# Fitting a nanobody to a NifU C-terminal domain

A surface that mixes acidic and oily side chains poses a chemical problem: covering the oily ones sheds water favorably, but covering a carboxylate is costly unless something replaces its hydrogen bonds. Such a surface, mostly helical, lies on this target, a NIF system FeS cluster assembly NifU C-terminal domain-containing protein.

Target sequence: MNKDLLKKKVESALEEIRPFLLSDGGDISLLSINDNIVKVQLMGNCVSCTVNQMTLKNGVEMTIKNHAPQIKEVISVE

Starting nanobody: QVQLVETGGGLVQPGGSLRLSCTASGFSSSATSYTWYRQAPGKQRELVAVILVVIGMTNYTDSVRGRFTISRDNTKNMVYLQMNSLKPEDTAVYYCNVGYTESWGQGTQVTVSS

Backbone model:
């Protein structure tokens, strides 16, 4: 219940971000949610060509935290 | 009850400009993104532009990059799409959306005809 709701909120955040990434040929996937830490994978070279990686990570993290305020940290895995 | 109202469409010659507006009413100020879509007759609705308001980042589909600019008025609940160097291929009904809610407005028709 809480795990399912938390996952749904995180997935909603990724769906809000995905159109931003897909216009550059990139994508994002959810790898895991453990102890209120989200791991995601950013895919595609065009993400780094268009937007600074640190700025993108901050944008993803802020969007996830807006949807799921209990999330402590978002980790981007290559 | 969320209401989305698109305005600013019209008939314009190729190379012309239009500025579309999106007004959200009945909606909280906690929207995280705004998106413009368009739908031409017989085609699926396609992404045009997005703004992530939490960090002010924007992005565009390749066919409009450099010609269209999405912006937001921080003091009002309004989002704009400035469309320059319009082409016949830009003819469509334009829609805005907040977040990725399933609420849609009526759209605004843009017609670019020589």
């Amino acid at each position: 219940m809480n795990k399912d709701l938390l996952k749904k909120k995180v997935e909603s955040a990724l769906e809000e971000i995905r159109p931003f990434l897909l216009s550059d040929g990139g994508d994002i996937s959810l790898l895991s949610i453990n102890d209120n830490i989200v791991k995601v994978q950013l895919m595609g070279n065009c993400v780094s060509c268009t937007v600074n990686q640190m700025t993108l990570k901050n944008g993803v993290e802020m969007t996830i935290k807006n949807h799921a305020p209990q999330i402590k940290e978002v980790i981007s895995v290559e | 009850q969320v209401q989305l109202v698109e305005t600013g469409g019209g008939l314009v010659q190729p190379g012309g400009s239009l500025r579309l507006s999106c007004t959200a009413s009945g909606f909280s100020s906690s929207a995280t993104s705004y998106t413009w879509y368009r739908q031409a007759p017989g085609k699926q609705r396609e992404l045009v532009a997005v703004i992530l308001v939490v960090i002010g980042m924007t992005n565009y589909t390749d066919s409009v990059r450099g010609r269209f600019t999405i912006s937001r008025d921080n003091t009002k609940n309004m989002v704009y799409l400035q469309m320059n160097s319009l082409k016949p291929e830009d003819t469509a009904v334009y829609y805005c959306n907040v977040g990725y809610t399933e609420s849609w407005g009526q759209g605004t028709q843009v017609t670019v005809s020589s």

Every structure and binding outcome here is a computed prediction, not a measurement. Numbering runs sequentially along each chain rather than by an antibody scheme. Residues belong to the binder unless marked as the target's. Each design mutates the incumbent, the best design so far.

## The three CDR loops

Problem: The starting nanobody has no reliable pose, so its contacts are unknown. Would I55L and N59F in CDR2, with G99S in CDR3, make predicted binding worse or better?

Solution: Worse. The design also lacks a dependable pose, so contacts cannot explain the loss.

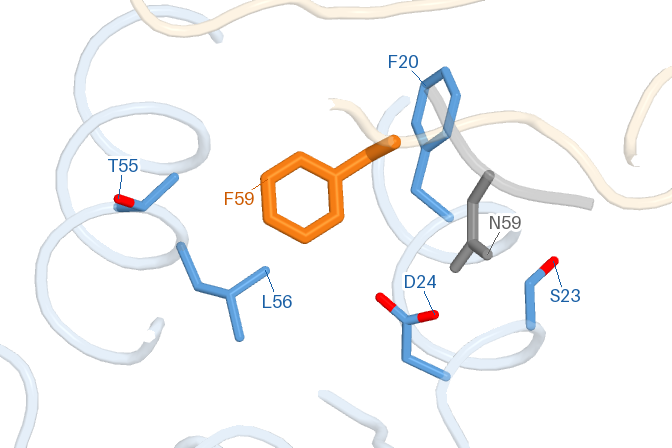
N59F near target F20, S23 and D24, with the old side chain gray, the new one orange and target residues blue. Here and below, any dashes link polar atoms that lie close in one sampled model; only those that persist from model to model count as bonds in the text.

Problem: A31R adds a positive charge to CDR1, and Y100G removes a ring from CDR3. Is this design predicted to bind more tightly than the incumbent?

Solution: No, less tightly. Arginine can pair with acids, but no settled pose shows it doing so.

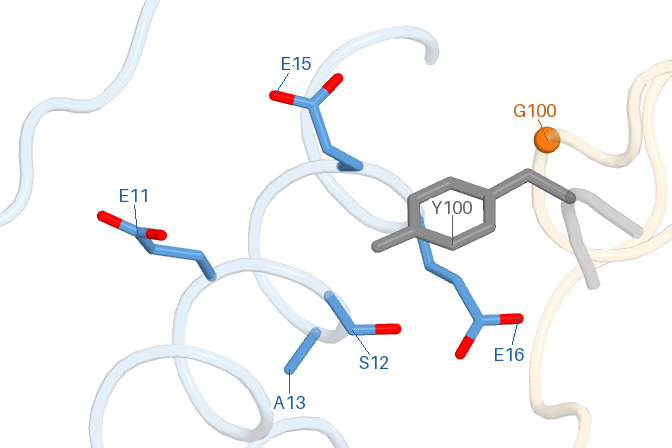
Y100G near target S12, E15 and E16.

Problem: How would L52H and N59S in CDR2, with Y100L in CDR3, change modelled engagement with the target?

Solution: They weaken it. Position 52 turns polar and the other two side chains shrink, but the placement is too uncertain to supply a reason.

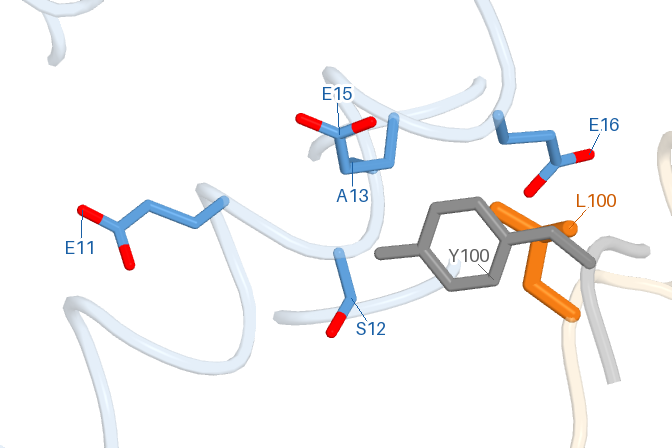
Y100L near target S12, E15 and E16.

Problem: T32Y and G99W put large rings in CDR1 and CDR3, while I55N and N59T alter CDR2. Briefly, what happens to predicted binding?

Solution: It is impaired. The added aromatic surface yields no trustworthy pose, and the starting design remains the incumbent.

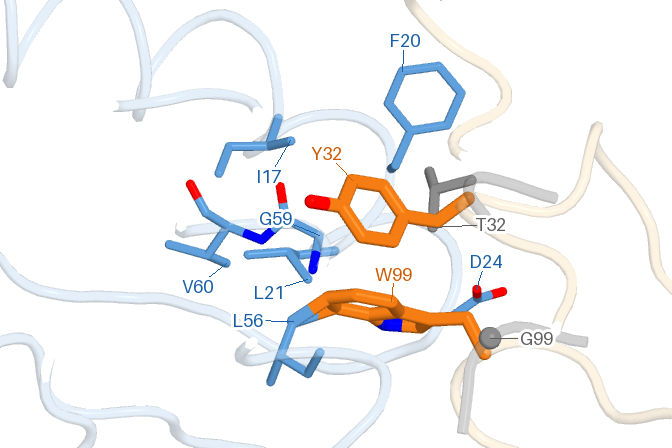
T32Y and G99W near target F20, L21 and L56, with the old binder overlaid on the new pose.

Problem: Is a design with S33H in CDR1 and L52I, V54Y and M57F in CDR2 expected to bind worse than the incumbent?

Solution: Yes, worse. Three more rings leave the pose unresolved and the cause unknown.

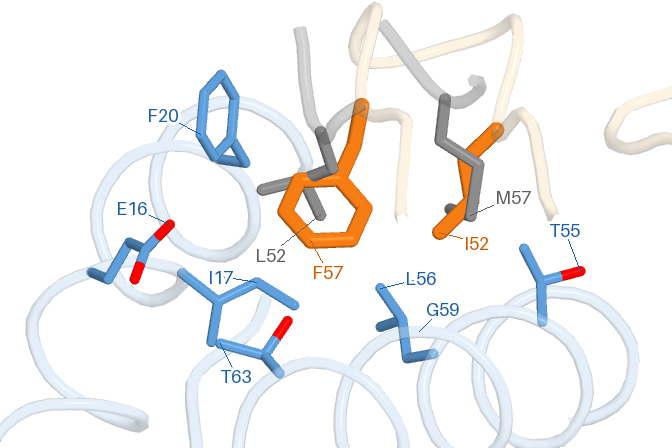
M57F and L52I near target F20, L56 and T63.

## CDR2 and its neighbors

Problem: V54L, I55V and G56D change consecutive CDR2 residues, none with known contacts. Do they favor or disfavor predicted binding?

Solution: They favor it, and this design becomes the incumbent. A credible pose appears, with L54 against target M62 and V55 against target T55 and G59, while D56 has no steady partner. Aliphatic side chains plausibly suit this helix, where glycine leaves room for close approach, but the three mutations share the credit.

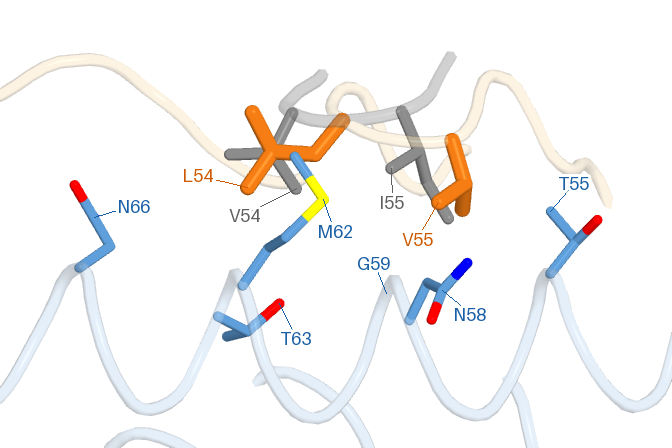
I55V and V54L near target T55, G59 and M62.

Problem: S30 grazes target N66, V50 and L52 rest on target F20, and Y100 lies against target E15 and E16. Would S30Y, V50I, L52I and Y100E make predicted binding worse or better?

Solution: Far worse, and the pose is no longer reliable. E100 may be repelled by the target's glutamates, and the isoleucines may fit target F20 poorly.

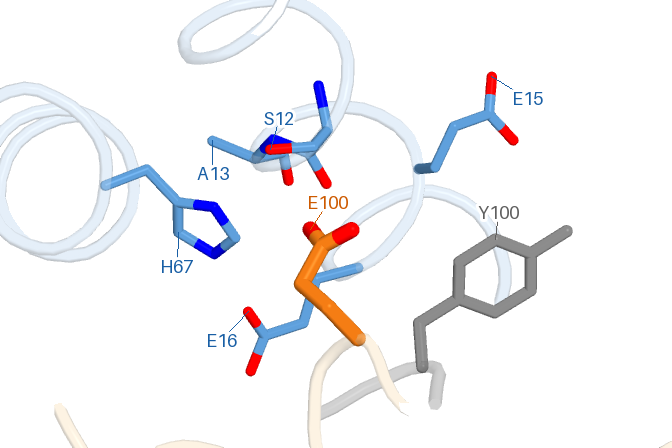
Y100E near target E15 and E16, with the variant overlaid on the earlier pose.

Problem: N59 hydrogen-bonds to target D24 and the backbone of target F20, and packs against target F20 and S23. G99 just brushes target E16. With N59E and G99N, is binding predicted to be tighter?

Solution: No, far weaker, with no settled pose. Glutamate cannot donate hydrogen bonds as asparagine does and would bring negative charge toward target D24. Position 99 may also lack room for a side chain.

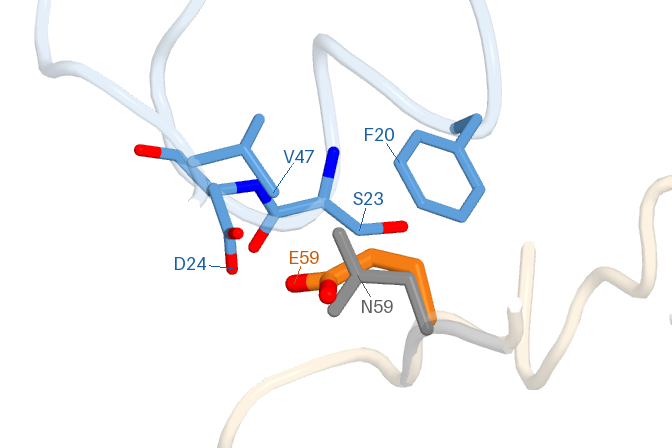
N59E near target F20, S23 and D24, with the variant overlaid on the earlier pose.

Problem: S33 hydrogen-bonds to target E16 through both backbone and side chain, L54 touches target M62, and N59 and G99 sit as before. How would S33L, L54E, N59Q and G99I change modelled engagement?

Solution: They weaken it greatly, leaving the pose uncertain. Possible causes include losing the serine hydroxyl, putting charge against methionine and moving the amide at 59 one carbon too far out.

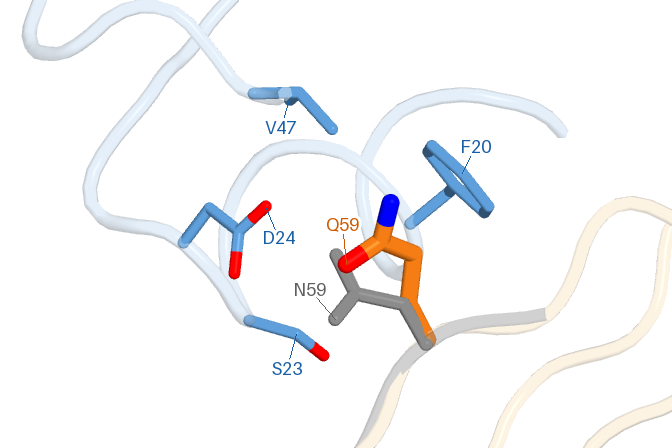
N59Q near target F20, S23 and D24, with the variant overlaid on the earlier pose.

Problem: T58 skims target F20, N59 bonds to target F20 and D24, and Y100 covers target E15 and E16. In brief, what do T58G, N59Q and Y100Q do to predicted binding?

Solution: They impair it severely, and no dependable pose remains. The recurrence of N59Q suggests that the amide's reach matters, though glycine at 58 could also loosen the loop.

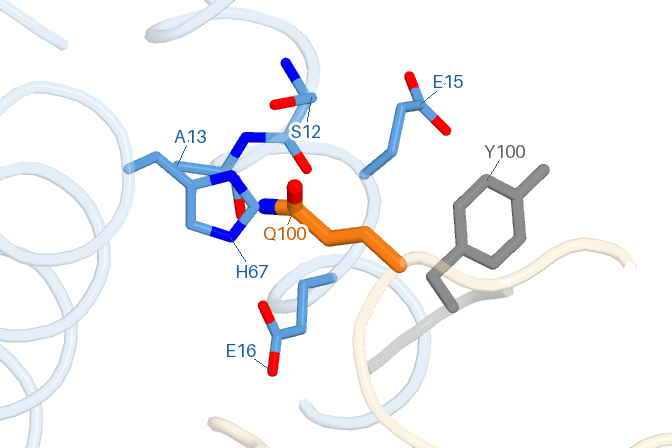
Y100Q near target E15 and E16, with the variant overlaid on the earlier pose.

Problem: L52 meets target F20, while G99 and Y100 border target E16. Is the L52Y, G99D, Y100I design expected to bind worse than the incumbent?

Solution: Yes, far worse, without a credible pose. Tyrosine may crowd target F20, and aspartate would face the like charge of target E16.

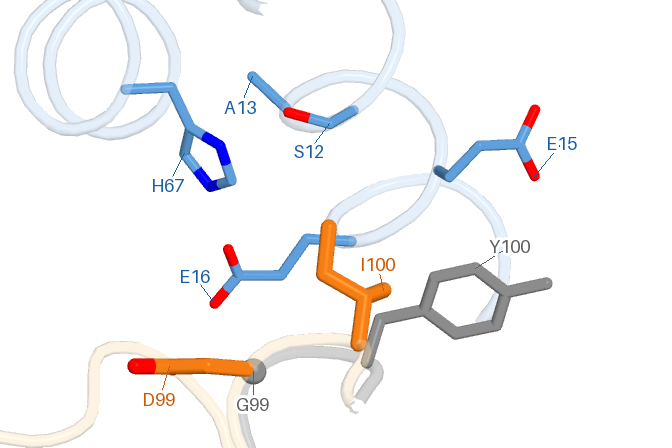
Y100I and G99D near target E15 and E16, with the variant overlaid on the earlier pose.

## CDR1, CDR3 and the surrounding contacts

Problem: S30 lightly touches target N66, while V53, T101 and E102 have no steady partners. Do S30T, V53L, T101S and E102S favor or disfavor predicted binding?

Solution: They favor it, and all four pass into the new incumbent. None of the new residues makes a lasting contact, so contacts do not explain the gain. Removing a negative charge near an acidic surface might help.

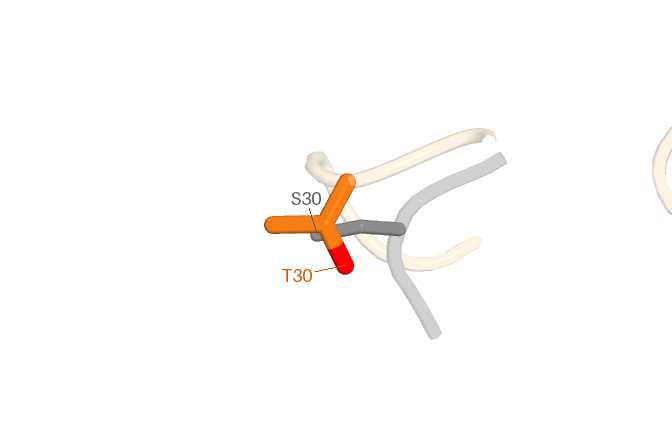
S30T, with no target residue close enough to draw.

Problem: S33 bonds to target E16, L54 touches target M62, N59 bonds to the target F20 backbone, and Y100 lies on target E15 and E16. Would S33F, L54F, N59G and Y100I make predicted binding worse or better?

Solution: Far worse, and the placement becomes unreliable. The design removes hydrogen-bonding side chains at both 33 and 59, a likely cost, though the new rings may also fit badly.

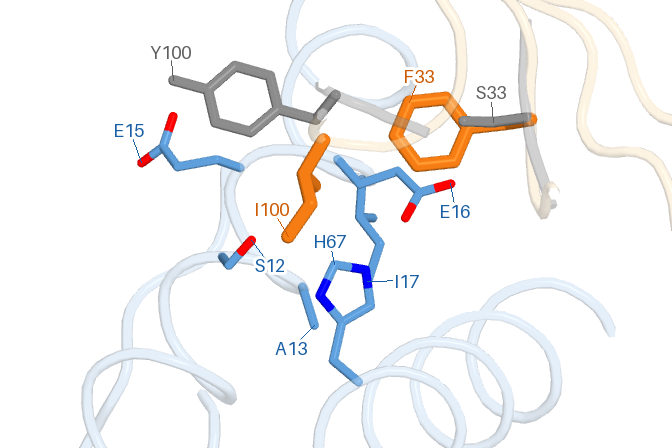
Y100I and S33F near target E15 and E16, with the variant overlaid on the earlier pose.

Problem: A31 has no steady contact, and Y100 rests on target E15 and E16. On this incumbent, are A31R and Y100G predicted to tighten binding?

Solution: No, it stays about the same, and the incumbent stands. R31 only grazes target E16, and G100 has no steady contact. The T30 backbone gains hydrogen bonds to target N66 and H67, T32 bonds to target E16 through its backbone instead of its side chain, and V55 leaves target T55. The CDR1 gains may offset the missing ring. This same pair hurt the starting design, so context matters.

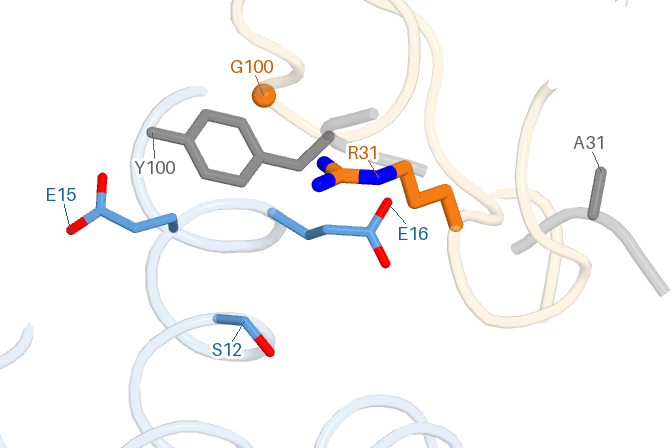
Y100G and A31R near target S12, E15 and E16.

Problem: T32 bonds to target E16 and touches target N66, T35 has no steady partner, T58 skims target F20, and Y100 meets target E15 and E16. How would T32S, T35I, T58E and Y100F change modelled engagement?

Solution: They weaken it. S32 bonds to target E16 but no longer packs on target N66, I35 reaches target P19, E58 still skims target F20, and F100 sits on target E16 and H67. V55 leaves target T55. With contacts both gained and lost, the cause is unclear, though E58 adds negative charge facing an acidic site.

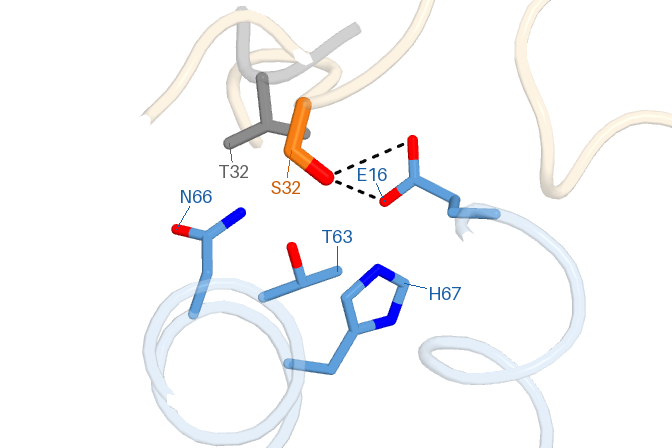
T32S near target E16, N66 and H67.

Problem: Neither A31 nor Y34 in CDR1 touches the target steadily. Briefly, what do A31I and Y34R do to predicted binding?

Solution: They improve it greatly, and both enter the incumbent. I31 packs against target E16, while R34 has no steady contact. As in the A31R design, the T30 backbone bonds to target N66 and H67, T32 switches to a backbone bond with target E16, and V55 leaves target T55. A larger residue at 31 may reseat the loop, here with Y100 retained, and R34 may add long-range attraction. Neither mutation is tested alone.

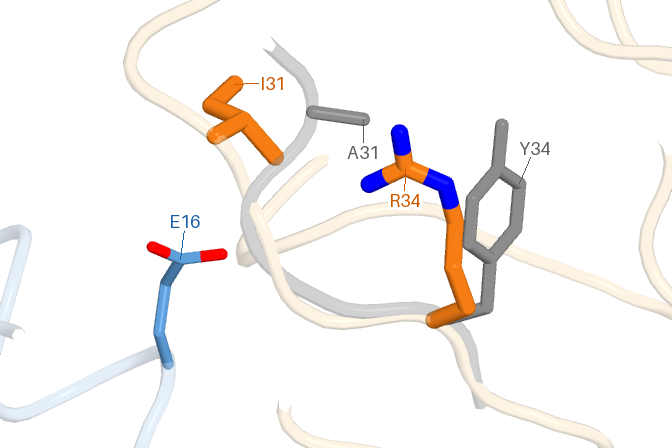
A31I and Y34R near target E16, with the old binder overlaid on the new pose.

Problem: N59 now bonds to target D24, T50 and the F20 backbone, while Y100 rests on target S12 and E15. Is the N59D, Y100I design expected to bind worse than the incumbent?

Solution: Yes, far worse. D59 still touches target F20 and bonds to target S23, but it loses asparagine's hydrogen bonds and sits close to the like charge of target D24. I100 touches only target E15. Exchanging a donor for a repelling charge is probably the larger cost.

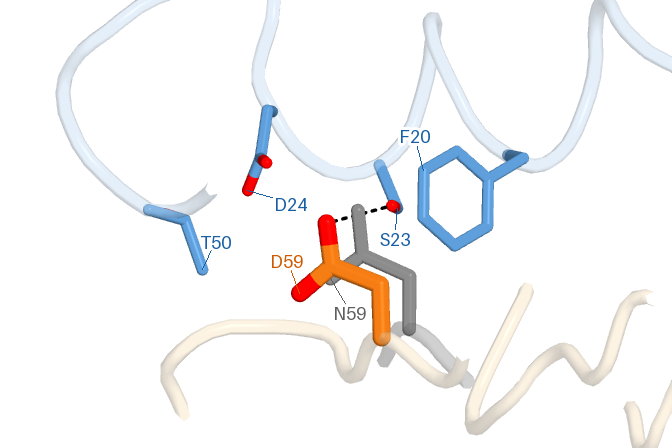
N59D near target F20, S23, D24 and T50.

Problem: S28 has no steady contact, I31 packs against target E16, and S33 bonds to that same glutamate. Do S28D, I31R and S33Y favor or disfavor predicted binding?

Solution: They strongly disfavor it, and no reliable pose survives. An earlier design tolerates arginine at 31, so suspicion falls more on the bulky Y33, although losing the I31 packing or adding D28 may contribute.

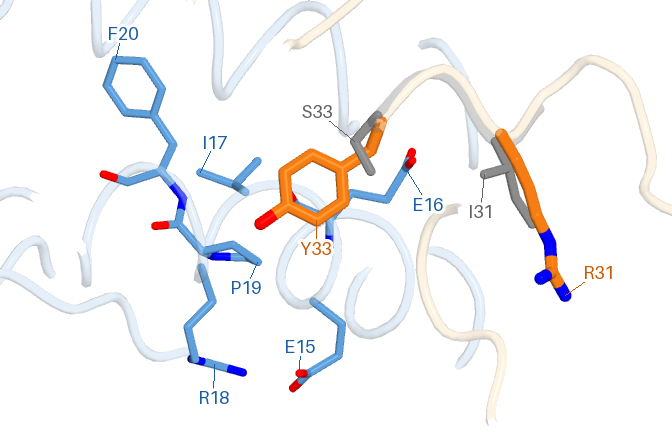
S33Y and I31R near target E15, E16 and P19, with the variant overlaid on the earlier pose.

Problem: The T32 backbone bonds to target E16, which G99 just brushes. Would T32I and G99R make predicted binding worse or better?

Solution: Far worse, with an uncertain pose. Arginine's charge should suit the target's glutamates, but every design replacing G99 loses ground, hinting that space or backbone shape matters more. Losing the T32 hydroxyl could also hurt.

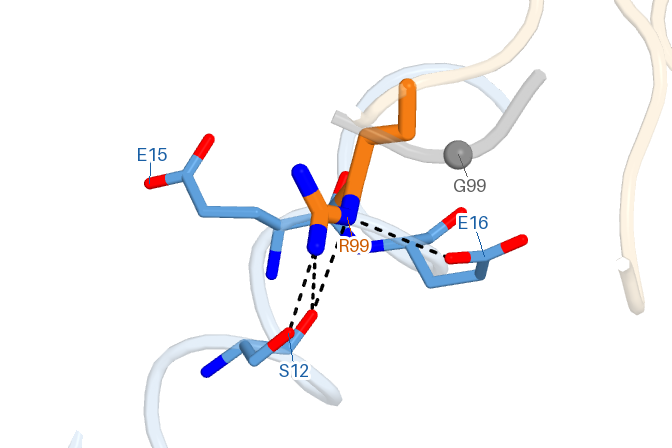
G99R near target S12, E15 and E16.

## The whole interface

The best design carries S30T, A31I, Y34R, V53L, V54L, I55V, G56D, T101S and E102S. It is predicted to bind far better than the start, with moderate confidence in the modelled interface.

Final nanobody: QVQLVETGGGLVQPGGSLRLSCTASGFSSTITSRTWYRQAPGKQRELVAVILLLVDMTNYTDSVRGRFTISRDNTKNMVYLQMNSLKPEDTAVYYCNVGYSSSWGQGTQVTVSS

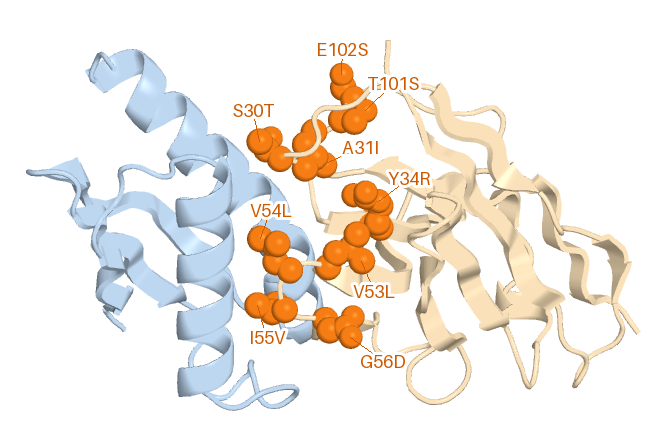
The final complex, with the target pale blue, the binder pale orange and side chains that differ from the start as orange spheres.

Around target E16, the predictions favor a small hydroxyl side chain at 33, backbone hydrogen bonds from T32 and S33, and aliphatic packing from I31. The T30 backbone holds target N66 and H67. Y100 covers target S12 and E15, though one design does without it at little net cost.

On the oily surface, they favor moderately sized hydrophobic side chains: framework L47 on target P19, V50 on target P19 and F20, L52 on target F20, and M57 on target F20, V51 and L56. L54 rests on target N66, and V55 on target G59 and M62.

Near target D24, they favor a short, neutral hydrogen-bond donor, N59, with framework R65 supplying a salt bridge.

They disfavor acids facing the target's carboxylates, bulk at 33, and replacing L52, N59 or G99. Because these mutations always come in groups, each preference is an inference from the pattern.